# Designing a minibinder for a DUF3168 domain-containing protein

The target is a DUF3168 domain-containing protein from an Anaerolineae bacterium.

Target sequence: MTTKAVADWLIATVESDLSVADCKKGWPAFDRPDIAAGAYIDWNTTNPMYGERVSASIDRWETQFNLLVVTANEVALWAMLDLMETMAETRTAATISSKGTRIRFAPIERADNPFANNALRYAAQTTIQFVR

Starting binder sequence: SRRDERAADRAVEEYRRERARVLAAGRSLLDFLARQVFRYSQEFGSRDALESFLRRMLDAVGDRDPEPRAFLLRLLAQ

A model of the two together, with the target as the first chain:
């Protein structure tokens, strides 16, 4: 299973689980005052994990994506946090490959950008790790 | 505003219409409501409109649905 296959799966899952219409590939430009409400994913890493054998074969791959969700107001943000918590609970046990993919969520944090105007007042982010 | 009132009406109608289906499917009514609040709250431009919307949803939920009710009360406390 490839990094692209993981990305495609994550986009569909975010759209369904978080009730967003169009999860964007790529991080928004934080120097703009008008970051659109919605979900954004950004690829972070894809790391090979080698076995302990002398021949050093790749046993698994670890892939990380950052997830940012921007909402229009504080009420929408708190509702989104419930959805993000539910997604994390539901998907931690999900299997997306024959190797028994593990999905782990970093803490859900309030997104804070001290260099942005008010564009990220209502935003949350997490990092999603796939071991496949 | 009338636009705000219509949006709140749509959300209330949706909750009343879909409640039985959500429960019959074994799905979480709280999760369904959180999705509604997320979607509809973005249509309101003022704190007063958001509060009115939340109170409209609270009335629709009533005492019948305690987890959805507690969620809305928590949001109103914000």
């Amino acid at each position: 299973m490839t990094t692209k296959a993981v990305a495609d799966w994550l986009i569909a899952t975010v759209e369904s689980d978080l009730s967003v219409a169009d999860c964007k590939k790529g991080w928004p430009a934080f120097d703009r005052p008008d970051i659109a409400a919605g979900a954004y994913i950004d690829w972070n890493t894809t790391n090979p994990m080698y076995g302990e054998r002398v021949s050093a074969s790749i046993d698994r791959w670890e892939t990380q994506f950052n997830l940012l969700v921007v909402t229009a107001n504080e009420v929408a943000l708190w509702a989104m946090l419930d959805l993000m918590e539910t997604m994390a609970e539901t998907r931690t046990a999900a299997t997306i490959s024959s190797k028994g993919t593990r999905i782990r969520f970093a803490p859900i944090e309030r997104a804070d950008n001290p260099f942005a105007n008010n564009a990220l007042r209502y935003a949350a982010q997490t990092t999603i790790q796939f071991v496949r | 505003s009338r636009r705000d009132e219509r949006a709140a009406d749509r959300a209330v109608e949706e909750y009343r219409r879909e409640r039985a289906r959500v429960l019959a499917a074994g799905r979480s009514l709280l999760d369904f409501l959180a999705r509604q609040v997320f979607r509809y709250s973005q249509e309101f431009g003022s704190r007063d409109a958001l509060e009115s919307f939340l109170r409209r949803m609270l009335d629709a939920v009533g005492d019948r649905d305690p987890e959805p009710r507690a969620f809305l009360l928590r949001l109103l406390a914000q």

Every structure and every change in binding described here is computed, and none has been measured.

1. What happens if Arg35Tyr puts an aromatic ring in the binder's second helix? Computed binding goes down sharply from the starting design, our first baseline. Arg35 hydrogen-bonds to the backbone of target Ser16 and Asp17 and lies against target Asp17, Ser19 and Leu83. With tyrosine, the binder has no reliable predicted placement. A stiff, neutral ring probably cannot replace a long, positive side chain that offers hydrogen bonds beside an acidic residue.

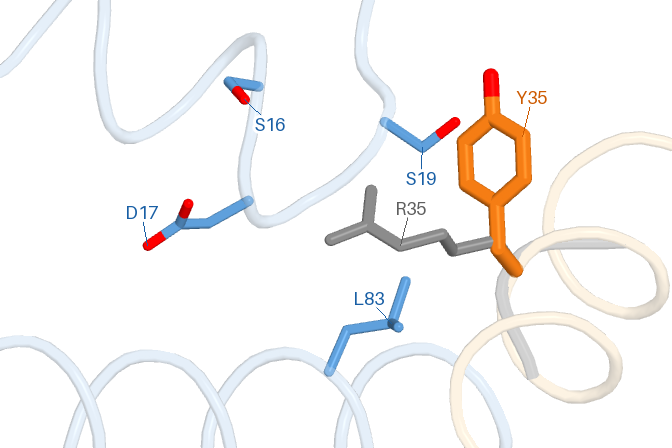
Arg35Tyr overlaid on the baseline pose, with the old side chain gray, the new one orange, and target Ser16, Asp17, Ser19 and Leu83 blue. Dashes in these pictures mark polar contacts in a single prediction; a bond that most other predictions lack is treated as absent in the text.

2. How does Arg35Tyr fare when paired with Leu54Phe? Again, computed binding falls far below the baseline. Leu54, in the binder's third helix, rests on target Val75, and phenylalanine keeps that position hydrophobic while adding bulk. The modelled complex is too uncertain to show where either ring goes. Since Arg35Tyr is so damaging alone, this design says little about Leu54Phe.

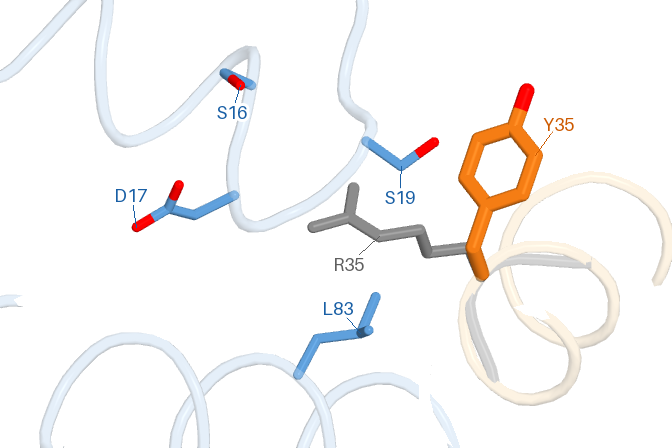
Arg35Tyr from the double mutant, overlaid on the baseline pose near target Ser16, Asp17, Ser19 and Leu83.

3. What about Arg35Lys together with Ser41Arg, both in the second helix? The pair sends computed binding steeply down, and no dependable binding arrangement emerges. Lysine keeps the charge of binder Arg35 but lacks its broad hydrogen-bonding head. Binder Ser41 sits against target Val75 and Ala76, with a backbone hydrogen bond to target Asn73, so arginine may be too large there. Either mutation, or both, could be responsible.

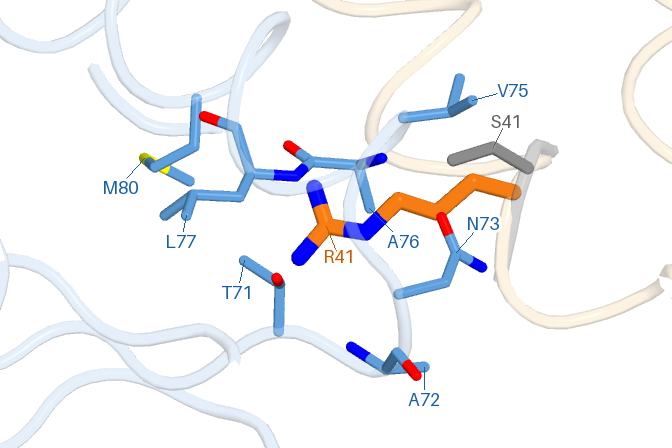
Ser41Arg overlaid on the baseline pose, with target residues including Asn73, Val75 and Ala76.

4. Does a positive charge suit position 42, through Gln42Lys? Computed binding drops a long way. Gln42, in the binder's second helix, touches target Ala72 and Ala76 and hydrogen-bonds to the backbone of Ala72, in a loop. The lysine variant cannot be placed with confidence, but a plausible reading is that a neutral amide suits this loop better than a longer, charged side chain.

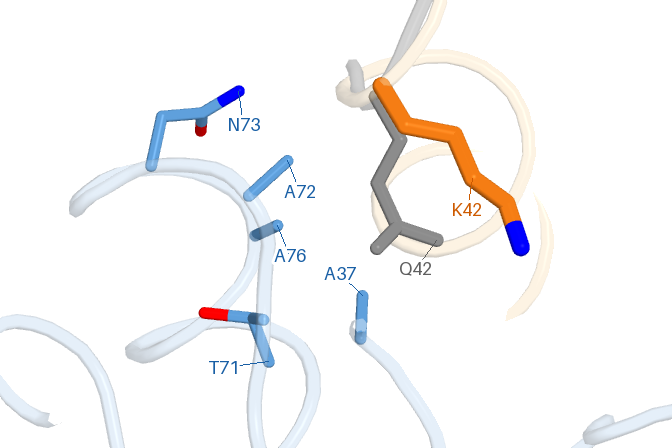
Gln42Lys overlaid on the baseline pose, beside target Ala37, Thr71, Ala72, Asn73 and Ala76.

5. In the fourth helix, what does Phe71Ile do? It brings a large fall in computed binding. The ring of binder Phe71 lies against Ala79 and Asp82 on a target helix, whereas the isoleucine variant has no well-defined interface. Isoleucine is also hydrophobic, so the loss suggests that the ring's reach or flat shape matters.

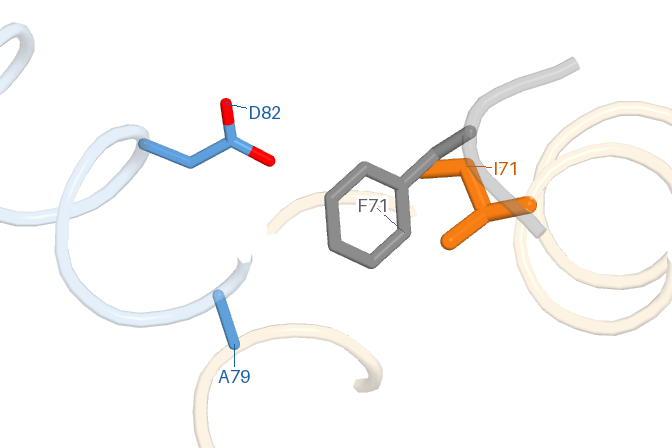
Phe71Ile with target Ala79 and Asp82.

6. Suppose Ser41Gly removes a side chain altogether: what follows? Computed binding goes down heavily, and the binder's position becomes uncertain. Glycine can still make backbone hydrogen bonds, but it has no side chain to set against target Val75 and Ala76. It also tends to loosen helices, and either effect could contribute.

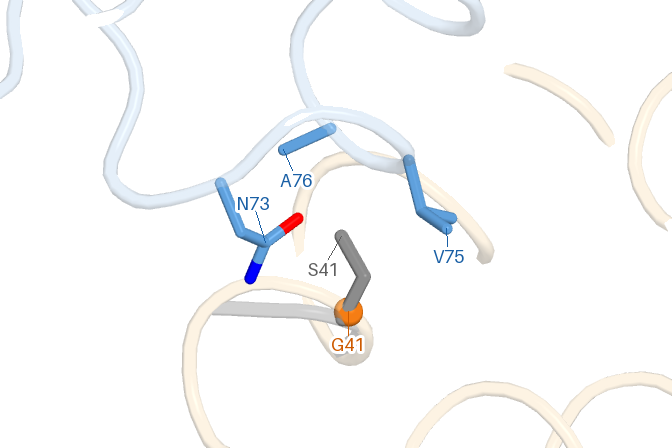
Ser41Gly with target Asn73, Val75 and Ala76.

7. How does the second helix respond to Phe38Arg? The result is far weaker computed binding. Binder Phe38 sits at the centre of the interface, among target Ser19, Val20, Thr71, Ala76 and Met80. With arginine, no convincing complex is predicted. Burying a charge in this largely nonpolar patch is probably costly, as is losing the ring.

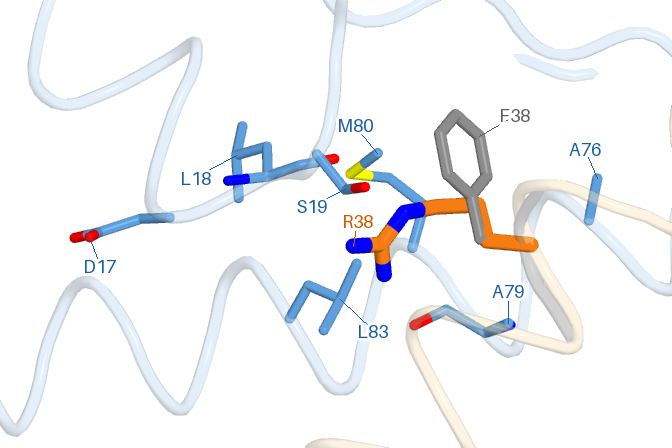
Phe38Arg overlaid on the baseline pose, with target residues including Ser19, Ala76, Met80 and Leu83.

8. What if Arg35Asn supplies a short, polar side chain? Computed binding goes down by a wide margin, leaving no trustworthy placement. Asparagine can donate hydrogen bonds, but it is neutral and may not reach the backbone of target Ser16 and Asp17. Taken with the tyrosine result, this suggests that arginine's combination of length, charge and hydrogen bonding is useful here.

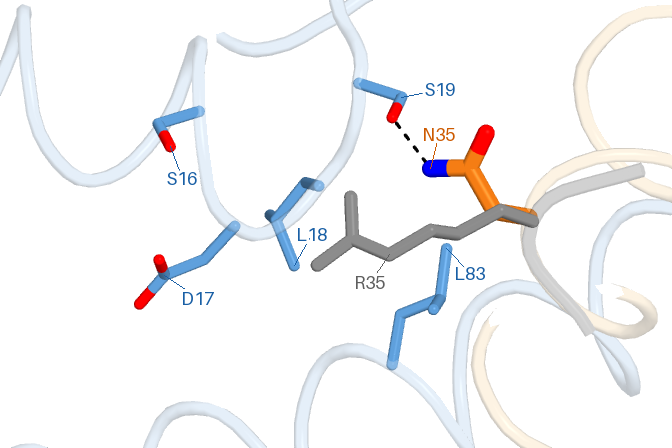
Arg35Asn with target Ser16, Asp17, Leu18, Ser19 and Leu83.

9. What comes of combining Arg39Gln, in the second helix, with Gln78Thr, at the binder's C-terminus? Computed binding goes up, and this design becomes the baseline. Binder Arg39 only grazes target Ser19, while Gln39 hydrogen-bonds to both its backbone and its side chain. Binder residue 78 rests on target Trp78 before and after. The new hydrogen bonds are an attractive explanation, but neither mutation is tested alone, so the gain belongs to the pair.

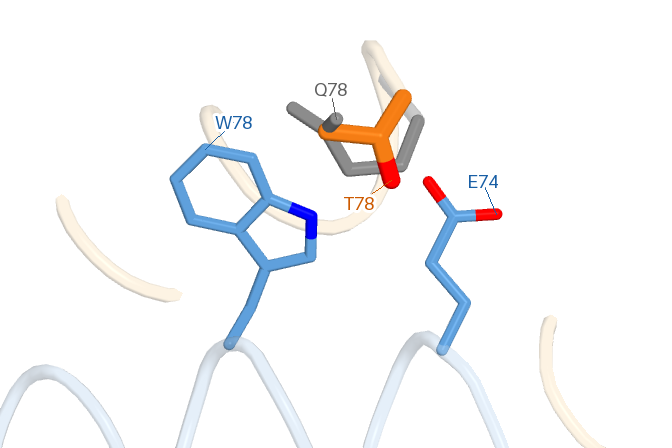
Gln78Thr with target Glu74 and Trp78.

10. On this new baseline, what is the effect of Phe38Ala? Computed binding plunges. Here binder Phe38 contacts target Ser19, Val20, Thr71, Ala76, Met80 and Leu83, and without it the prediction settles on no clear interface. Alanine is nonpolar and favors helices, but its methyl group probably leaves most of that space empty. Because no charge is introduced this time, the ring itself appears to matter.

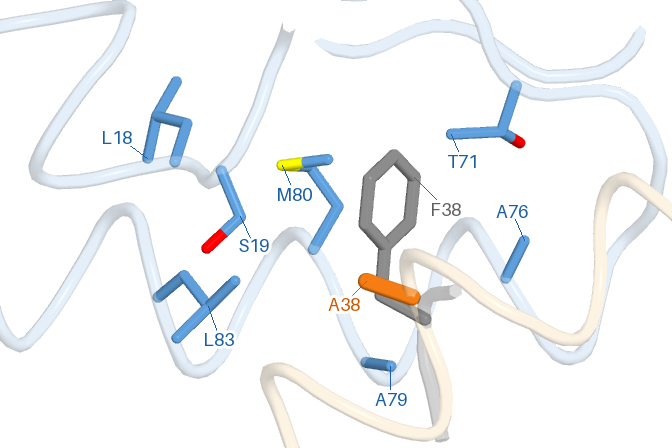
Phe38Ala with target residues including Ser19, Thr71, Ala76, Met80 and Leu83.

11. How does a larger ring, from Phe71Trp, compare? It raises computed binding, and Trp71 joins the baseline. Binder Trp71 lies against target Ala79 and Asp82, just as phenylalanine does, so the contact partners alone do not explain the gain. A broader aromatic face may cover this part of the target helix more fully, which would also fit the loss with the smaller isoleucine.

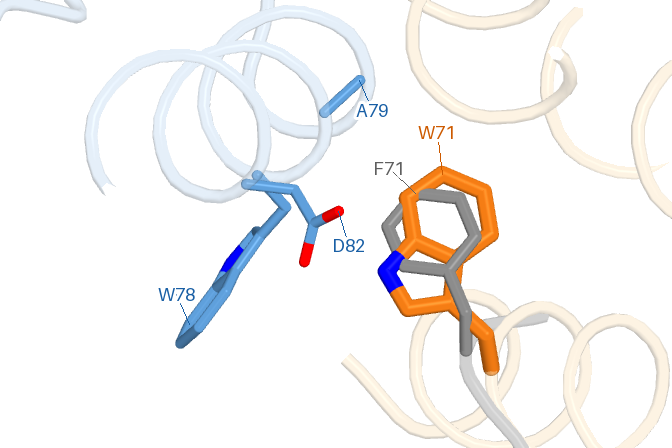
Phe71Trp with target Trp78, Ala79 and Asp82.

12. Does moving a side-chain branch, as Leu50Ile does in the third helix, make a difference? Computed binding goes up, so Ile50 is carried forward with Gln39, Trp71 and Thr78. Binder Leu50 touches target Asn73 and Val75, while isoleucine touches only Val75. Elsewhere, binder Gln42 gains contact with target Thr71 and recovers the hydrogen bond to the target Ala72 backbone that it has in the starting design. The new shape may let the second helix settle better against that loop.

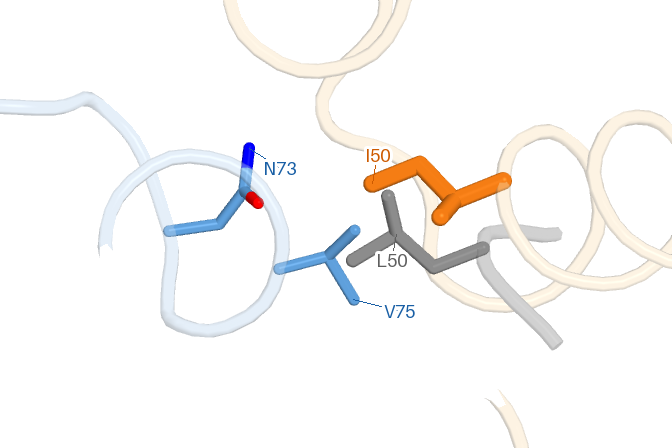
Leu50Ile with target Asn73 and Val75.

13. What does Ser41Arg do on its own? Computed binding ends up far below the baseline. Binder Ser41 still nestles against target Val75 and Ala76, with its backbone hydrogen bond to target Asn73, while the arginine variant has no reliable placement. Where the chains come this close, a long, charged side chain may push them apart. The mutation is damaging even with binder Arg35 intact.

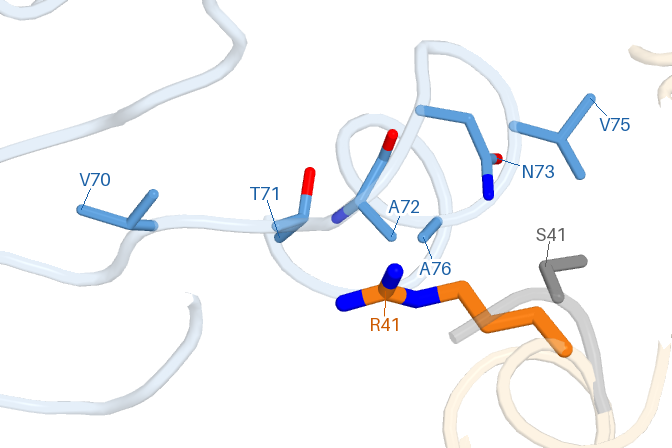
Ser41Arg overlaid on the baseline pose, near target Val70, Thr71, Ala72, Asn73, Val75 and Ala76.

14. What happens when Asp31Lys reverses a charge in the second helix? Computed binding goes down sharply. Binder residue 31 touches target Thr86 as either aspartate or lysine, so the contacts do not explain the loss. One possibility is electrostatic: position 31 lies about a helical turn from binder Arg35, which an aspartate could steady and a lysine could repel.

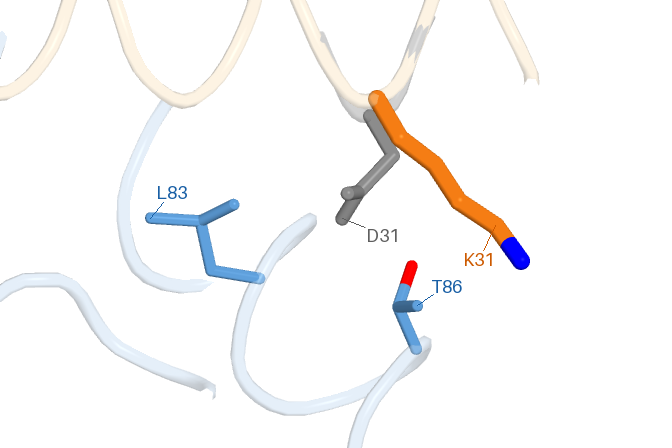
Asp31Lys with target Leu83 and Thr86.

15. How does the binder fare if Ala34Met enlarges one side chain while Gln42Ser shrinks another? It loses a great deal of computed binding. In the second helix, Met34 keeps alanine's contact with target Leu83 and adds target Asp82. Ser42 merely brushes target Ala72 and Asn73, giving up glutamine's contact with Thr71 and its hydrogen bond to the Ala72 backbone. The wider interface shifts too: binder Arg35, Val37 and Ser41 lose touch with target Leu83, Ala79 and Val75, respectively, while binder Arg35, Ile50 and Leu75 pick up target Ser19, Asn73 and Val75. Methionine may act as a wedge, or serine may be too short, but this design cannot separate the two.

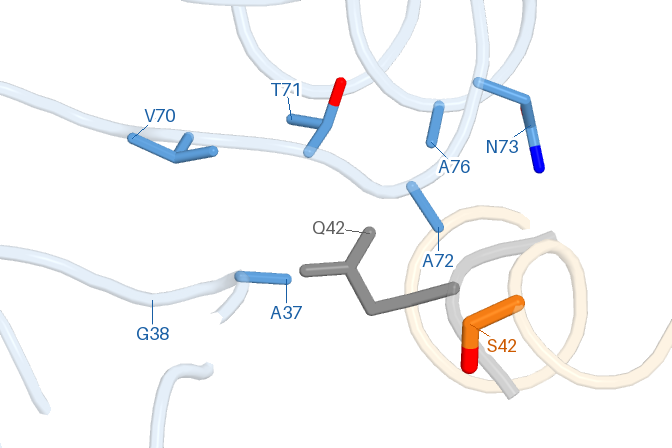
Gln42Ser with target residues including Thr71, Ala72, Asn73 and Ala76.

16. And what if Ala34Arg and Ser41Arg place two arginines on the second helix? A steep drop in computed binding follows, with no credible bound arrangement. Both mutations replace small residues that sit close to the target, Ala34 against target Leu83 and Ser41 against target Val75 and Ala76. Crowding is a likely cause, but Ser41Arg alone already produces a large loss, so the effect of Ala34Arg is unknown.

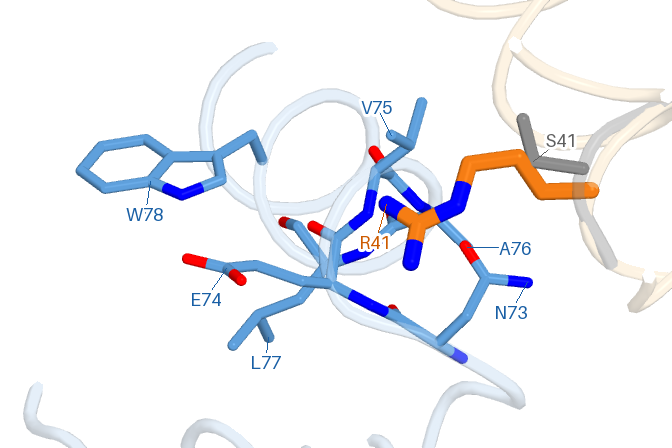
Ser41Arg from the double mutant, overlaid on the baseline pose beside target residues Asn73 through Trp78.

17. How does a nonpolar side chain of similar size, from Gln42Leu, perform? Computed binding falls markedly, and the model no longer defines how the proteins meet. Leucine's side chain cannot make the hydrogen bond that binder Gln42 offers to the backbone of target Ala72. With lysine and the serine-containing design also faring poorly, this loop seems to prefer an amide at glutamine's reach.

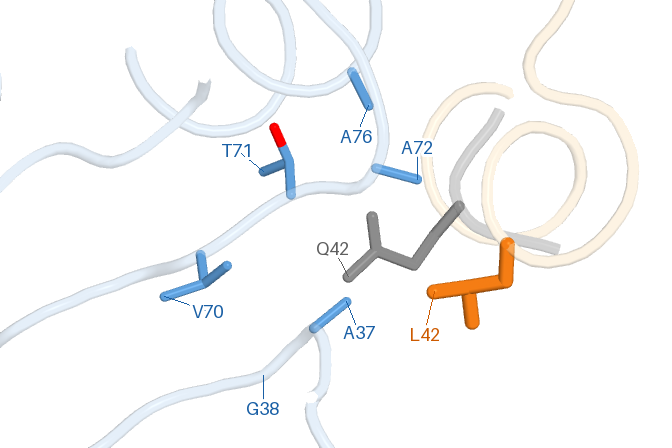
Gln42Leu with target Ala37, Gly38, Val70, Thr71, Ala72 and Ala76.

18. What does a hydrophobic ring do at position 41, in Ser41Phe? It takes computed binding far down. Although binder Ser41 faces the nonpolar target residues Val75 and Ala76, the phenylalanine variant finds no dependable fit. The ring is probably too bulky for the close approach to target Asn73. Considered with arginine and glycine, this points to a position that needs a side chain but has room only for a small one.

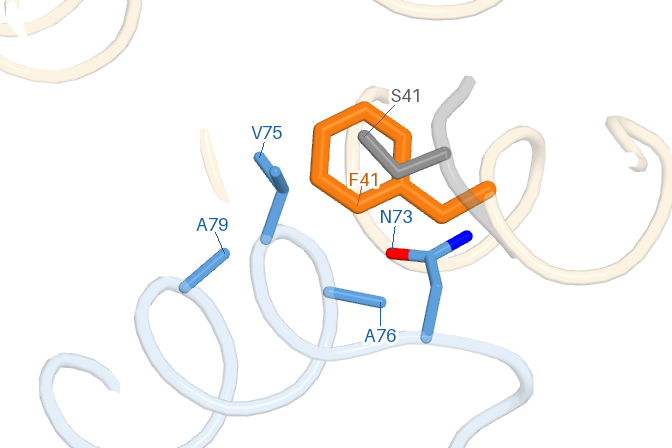
Ser41Phe with target Asn73, Val75, Ala76 and Ala79.

The best design overall is design 12, which carries Arg39Gln, Leu50Ile, Phe71Trp and Gln78Thr. Its computed binding is far above that of the starting design, and its interface is predicted with confidence.

Final binder sequence: SRRDERAADRAVEEYRRERARVLAAGRSLLDFLARQVFQYSQEFGSRDAIESFLRRMLDAVGDRDPEPRAWLLRLLAT

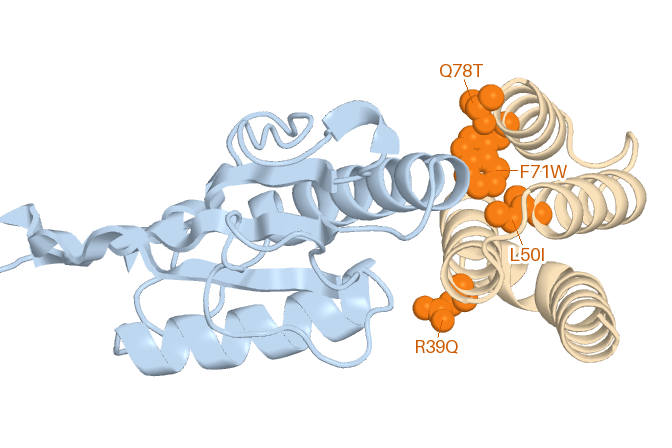
The whole final complex, with the target pale blue, the binder pale orange, and the side chains that differ from the start as orange spheres.

What, then, does this target want from a binder? The predictions favor an interface carried mainly by the binder's second helix. They favor the ring of Phe38 in the patch around target Val20, Ala76, Met80 and Leu83, and the small Ser41 where the helix passes target Asn73, Val75 and Ala76. Around these, they favor long polar side chains that reach the target's backbone: Arg35 for target Ser16 and Asp17, and Gln42 for target Ala72. Binder Gln39 follows that pattern at target Ser19, although its benefit is seen only together with Thr78.

On the supporting helices, the predictions favor isoleucine over leucine at binder position 50, against target Val75, and a large aromatic side chain at position 71. In the final model, binder Trp71 covers target Ala79 and Asp82 and also hydrogen-bonds to Asp82. Binder Ala34, Val37, Leu54 and Leu75 add nonpolar contacts with target Leu83, Ala79, Val75 and Trp78, respectively, though none is tested by a single mutation.

The changes to avoid in the binder, according to these predictions, are removing the ring at 38 or 71, putting glycine or a bulky residue at 41, giving up Arg35 or Gln42, and turning Asp31 into lysine.